## Starting design

The starting design is a nanobody: QVQLQESGGGLVQAGGSLRLSCAASERTYNIYAMGWFRQGPGKEREFAAAITISSGSTYYADSVKGRFTISRDNDKNTVYLQMNSLKPDDTAVYYCAADVFALSNIFDDDDNYDYWGQGTQVTVSS

Its target is a DUF4279 domain-containing protein: MYPYDYRISLVVQHPVCSSADIAARLGLERGFFRDVGTDLLDGDGHLIRVHGFTRVSFELAAGKDGWLMDAWPQVVEILQARLGVIQALNQEGAEIGLRIAVFGKQAWAGFVLDDALVKLMADLRLGFHVETYFPDPPADPGTDDDA

Here is the predicted structure of the unmutated complex.
Amino acid sequence: MYPYDYRISLVVQHPVCSSADIAARLGLERGFFRDVGTDLLDGDGHLIRVHGFTRVSFELAAGKDGWLMDAWPQVVEILQARLGVIQALNQEGAEIGLRIAVFGKQAWAGFVLDDALVKLMADLRLGFHVETYFPDPPADPGTDDDA
Amino acid sequence: QVQLQESGGGLVQAGGSLRLSCAASERTYNIYAMGWFRQGPGKEREFAAAITISSGSTYYADSVKGRFTISRDNDKNTVYLQMNSLKPDDTAVYYCAADVFALSNIFDDDDNYDYWGQGTQVTVSS
Repeated sequence: MYPYDYRISLVVQHPVCSSADIAARLGLERGFFRDVGTDLLDGDGHLIRVHGFTRVSFELAAGKDGWLMDAWPQVVEILQARLGVIQALNQEGAEIGLRIAVFGKQAWAGFVLDDALVKLMADLRLGFHVETYFPDPPADPGTDDDA
Repeated sequence: QVQLQESGGGLVQAGGSLRLSCAASERTYNIYAMGWFRQGPGKEREFAAAITISSGSTYYADSVKGRFTISRDNDKNTVYLQMNSLKPDDTAVYYCAADVFALSNIFDDDDNYDYWGQGTQVTVSS
């Protein structure tokens, strides 16, 4: 199995709680965030709309030239330490999931889920989202050029 | 923080073509999807097209299917909207938008896009 780069994030959408409050309850530092009730602006500062939900991300693990299964113990430990908070957020109407990005360097990449992680995701009702990014084939004569 | 910059707008005759570009800041790997929305004179903003950055899956409003093509170049942090067979009804300000949370696969809802560009004007004359 070829090594790859990866990122693992917990993503929370909440109908009423601010991202700062969610971060404090989880004891995690925010990545991207936007808060319910705040303005969404375009690049010129014009109002697009008011945000209907809080959205916030938290990086749980990242790796270079490795495998996702090397990160599972760290992810499981972080989630197990926060069972009560995550369950409370779910009862409040949050949608919570793991967002996993795989940056493949070869023709294919893979990973194995272990039983502990699968059971934990089910118990916490976590969504599971995997995105894969592979390099394009080398350019040759007649390949479309985006320039 | 993601910054988006549209370009490629302008005046074109009906039946003509334009290619819009949207350059994102250096955070393309943290973007789930990018989309184009448009707002015509006296109209509400409406969805035009979207693409997922990882898979390259594309989504189009019915009004543009077969005429518009969205594509991406992840090495340049840029998405493109190729607009062919343009009609006067396509006259609008076109906005690029980015979804960084990947919480929904509903691409025509502007609430799912967290960062927006300033827009580029497209005018189609008859």

All structures and binding outcomes here are predicted, not measured. Numbering runs sequentially along each chain rather than by an antibody scheme.

CDR3 supplies much of the interface. Binder F101 lies against target V11, F32 and S57, among others, while binder D110 and D111 form salt bridges with target R49, and D114 with target R34. CDR1 and CDR2 reach the strand carrying target H129, E131 and Y133. Framework W116 rests on target L40, D42 and I48.

## Mutant 1: Y32L/S54G

Y32L/S54G scores about level with the starting design, which remains the parent sequence. In CDR1, leucine keeps the tyrosine's contact with target E131 but loses H129. In CDR2, glycine only grazes target E131 and Y133, where serine packed. Together, these losses appear tolerable.

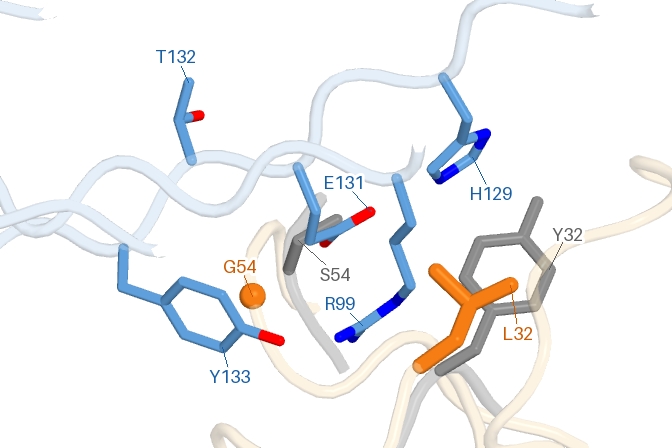
Y32L/S54G near target H129, E131 and Y133, with old side chains gray, new ones orange and target residues blue. These views use one predicted model apiece and draw its polar contacts as dashes; a bond that most other predictions lack is treated as absent in the text.

## Mutant 2: L103I

L103I is predicted to strengthen binding and enters the parent sequence. This CDR3 residue meets target V11, Q13 and R55 both before and after, while binder D111 gains a hydrogen bond to the backbone of target G52. Isoleucine branches closer to the backbone and may seat the loop better while staying hydrophobic.

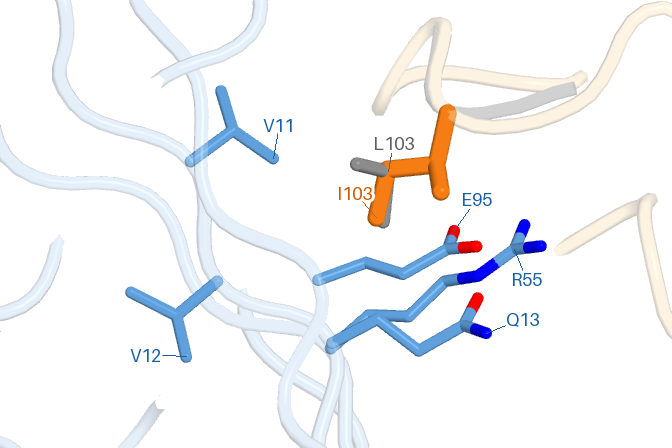
L103I beside target V11, Q13 and R55.

## Mutant 3: Y113V

Y113V comes out behind in the prediction and is dropped. Neither side chain makes much target contact from this CDR3 position. Elsewhere, the binder gains contacts with target F33, but its D111 loses the salt bridge to target R34 and the hydrogen bond to G52, suggesting an indirect cost through loop shape.

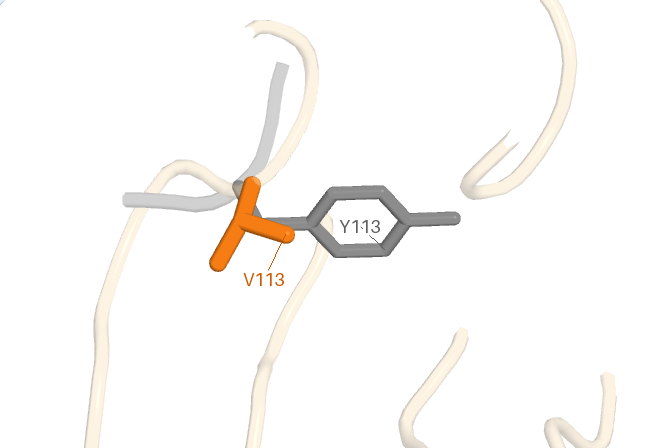
Y113V, with no target residue close enough to draw.

## Mutant 4: Y113T

Y113T scores far below the parent sequence. The mutant cannot be placed reliably on the target, and the tyrosine's faint contacts with target R34 and L40 do not explain why. Its ring may support CDR3 in a way that neither valine nor threonine can.

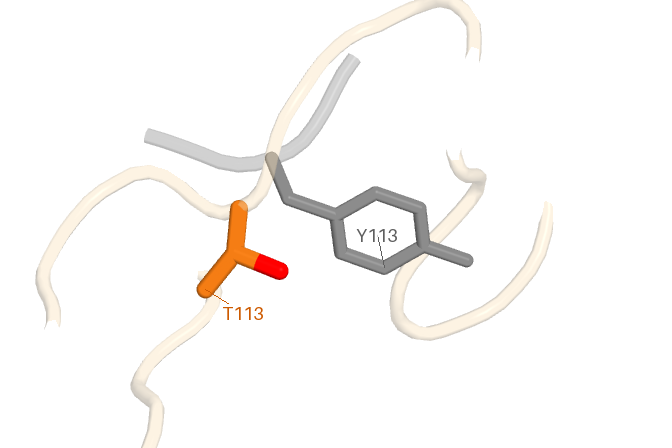
Y113T, with no target residue within drawing range.

## Mutant 5: Y115L

Y115L is predicted to weaken binding. At the end of CDR3, tyrosine leans on target F32, whereas leucine finds no consistent partner. Salt bridges from binder D110 to target R49 and binder D111 to target R34 also disappear. The aromatic ring may help position the loop, and Y115 stays.

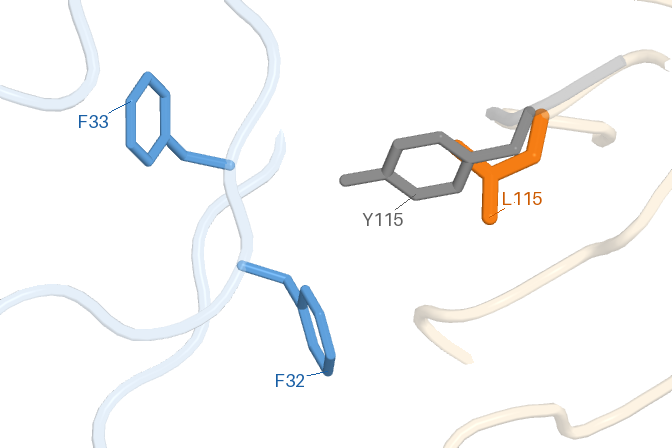
Y115L next to target F32 and F33.

## Mutant 6: I31W/F101W

I31W/F101W falls far behind in the prediction, with no dependable binding geometry. In the parent sequence, CDR1 I31 only brushes target R99 and Y133, but F101 is surrounded by target V11, F32, F33 and R55 through S57. Tryptophan may be too bulky there, although either mutation could be responsible.

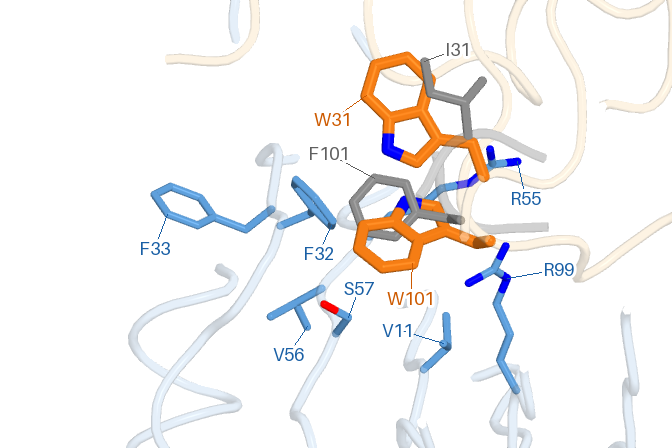
I31W/F101W with target V11, F32, S57 and R99.

## Mutant 7: I103V/D114N

I103V/D114N is predicted to weaken binding greatly, and its placement is uncertain. Valine shortens the side chain facing target V11, Q13 and R55, while asparagine removes the charge that pairs with target R34. Both are plausible costs, but this mutant cannot separate them.

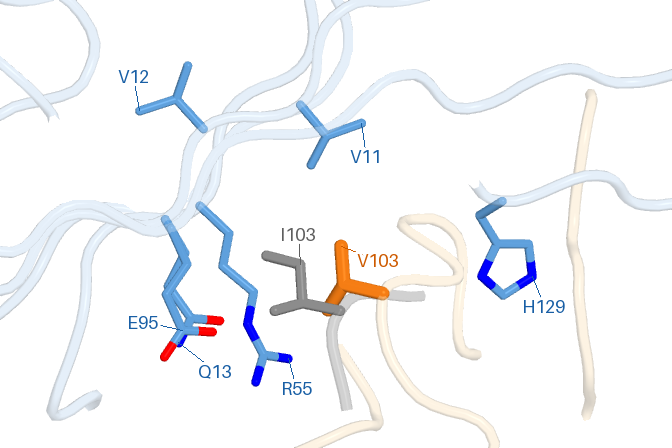
I103V near target V11, Q13 and R55.

## Mutant 8: V100K

With V100K, the design scores far below the parent sequence. The CDR3 valine sits against target F32 and makes a backbone hydrogen bond to target R99. No trustworthy complex emerges for lysine, whose long, positive side chain probably suits neither the aromatic contact nor the nearby arginines.

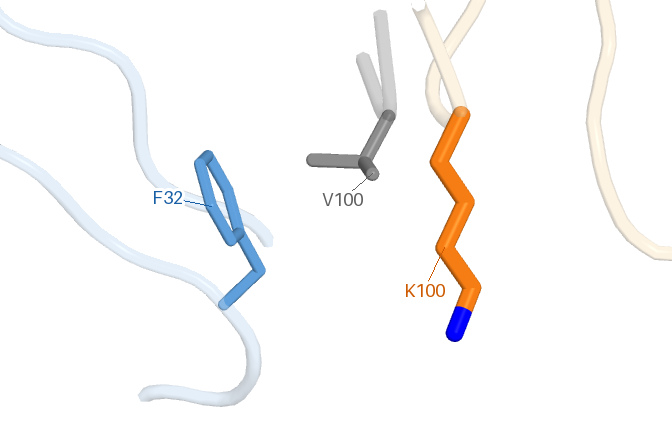
V100K beside target F32.

## Mutant 9: D111Y/Y113L

D111Y/Y113L comes out far behind in the prediction, and its contacts cannot be assigned reliably. Tyrosine cannot reproduce the aspartate's salt bridges with target R34 and R49. Leucine replaces binder Y113, already sensitive despite its scant contact, so both mutations may contribute.

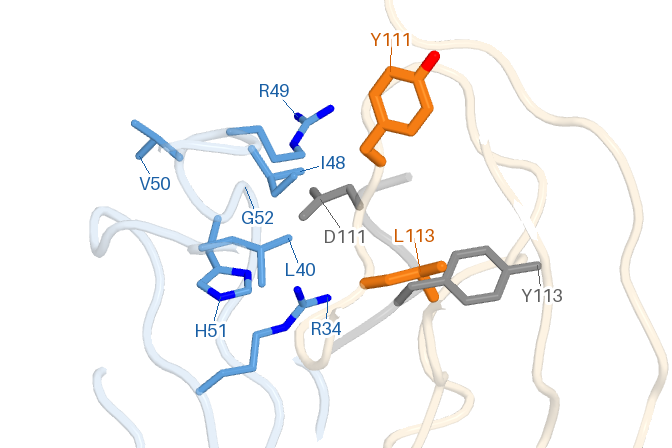
D111Y/Y113L laid onto the earlier design's pose, near target R34, L40, R49 and G52.

## Mutant 10: N112Y

N112Y scores above the parent sequence and is carried forward with L103I. This CDR3 position trades a side-chain hydrogen bond to target R55 for packing against target F53, keeping its backbone bond to R55. Pairing two aromatic rings may be worth more than the lost polar contact. Binder Y29 also gains contact with target R7.

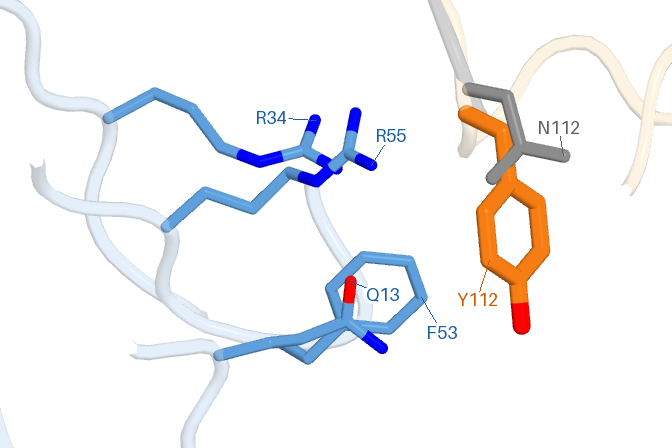
N112Y with target R34, F53 and R55.

## Mutant 11: F101G/D114W

F101G/D114W is predicted to weaken binding sharply, and no convincing arrangement on the target results. Glycine removes the ring nestled among target V11, F32 and S57. Tryptophan replaces an aspartate that now bridges target R34 and R55. Either loss could account for the drop.

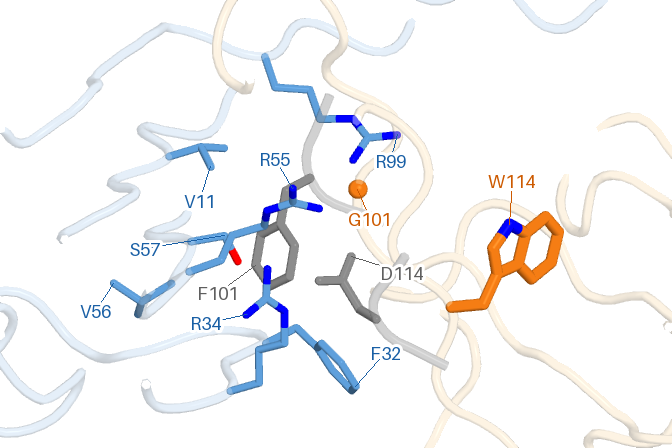
F101G/D114W among target V11, F32, R34 and R55.

## Mutant 12: D111Y/Y115L

D111Y/Y115L scores far below the parent sequence. Binder Y111 still touches target F53 and makes backbone hydrogen bonds to target R49 and R55, but the salt bridges to R34 and R49 are gone. Binder position 115 exchanges a glancing contact with target F32 for one with R34. Lost charge pairing probably matters, though Y115L is also unfavorable alone in an earlier background.

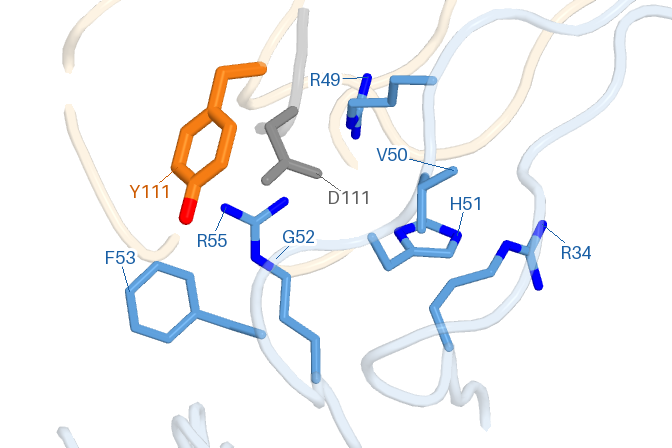
D111Y near target R34, R49, F53 and R55.

## Mutant 13: Y29W/D114Q

Y29W/D114Q lands far behind in the prediction. In CDR1, tryptophan retains the tyrosine's contacts with target R7 and F103. Glutamine still reaches target R34 but cannot form salt bridges with it or R55, and binder D99 also loses its bridge to target R55. Charge loss seems the likelier cause, though it is not isolated.

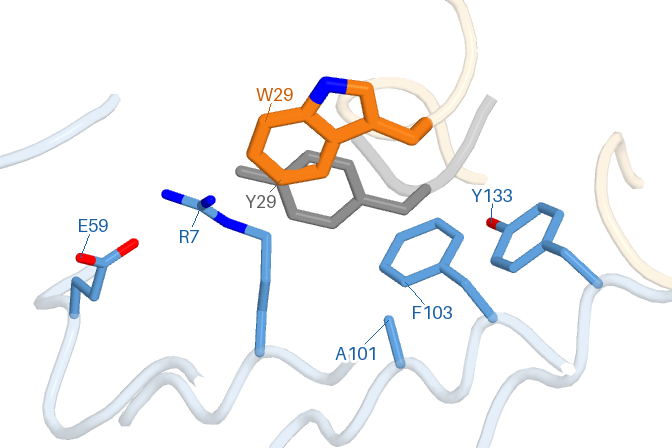
Y29W beside target R7, F103 and Y133.

## Mutant 14: N30D/Y32T

N30D/Y32T comes out ahead in the prediction, and both CDR1 mutations join the parent sequence. Position 30 leaves target F32 and only skims target R99, while position 32 trades packing against target E131 for a hydrogen bond to R99. Binder S54 gains a hydrogen bond to target E131. A small hydroxyl side chain and a nearby acid plausibly suit the arginine, but the gain belongs to the pair.

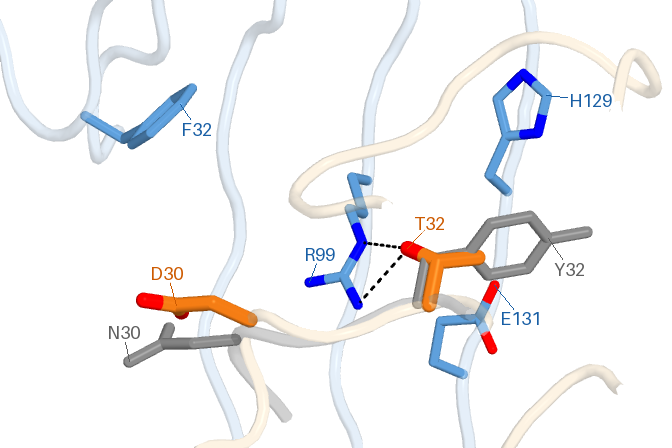
N30D/Y32T with target F32, R99 and E131.

## Mutant 15: D111W

D111W is predicted to weaken binding and is not kept. Tryptophan lies against target R49, G52 and F53, but gives up the aspartate's salt bridges to target R34 and R49 and its hydrogen bonds to R34 and G52. A larger packing surface apparently cannot replace these polar interactions.

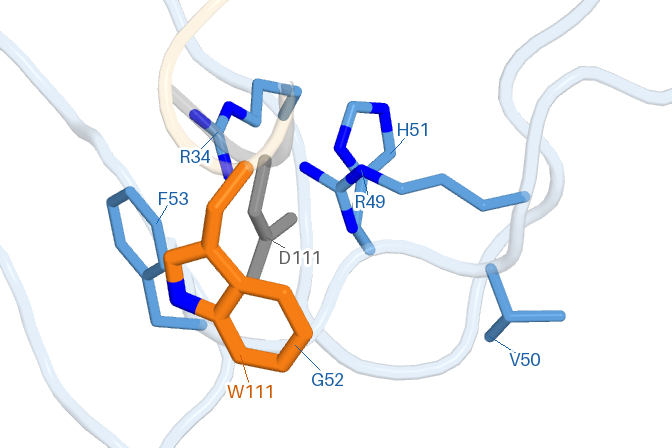
D111W among target R34, R49, G52 and F53.

## Final design

The best design carries N30D/Y32T/L103I/N112Y: QVQLQESGGGLVQAGGSLRLSCAASERTYDITAMGWFRQGPGKEREFAAAITISSGSTYYADSVKGRFTISRDNDKNTVYLQMNSLKPDDTAVYYCAADVFAISNIFDDDDYYDYWGQGTQVTVSS

It scores far above the starting design, with a confidently predicted interface.

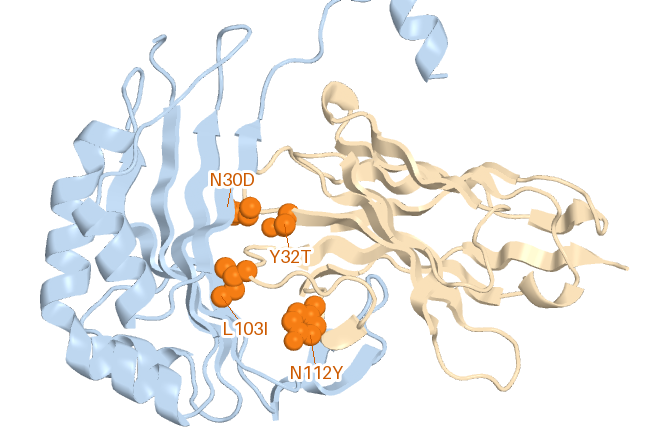
The final complex, with the target pale blue, the binder pale orange and side chains that differ from the start as orange spheres.

## What this target wants

The predictions favor an acidic CDR3 facing target R34, R49 and R55. Binder D111 has the clearest support, D114 is changed only alongside other mutations, and D99 and D110 form salt bridges but go untested.

They also favor well-fitted hydrophobic side chains: binder V100 and F101 at target F32, isoleucine at 103 against target V11, and tyrosine at 112 against target F53. In CDR1, the polar pair D30 and T32 is preferred near target R99.

The changes to avoid are neutralizing the CDR3 acids, putting lysine at binder position 100, and replacing binder Y113 or Y115 with smaller, nonaromatic residues, however modest their contacts look. Large size changes at binder F101 also appear unfavorable, though that evidence comes only from double mutants.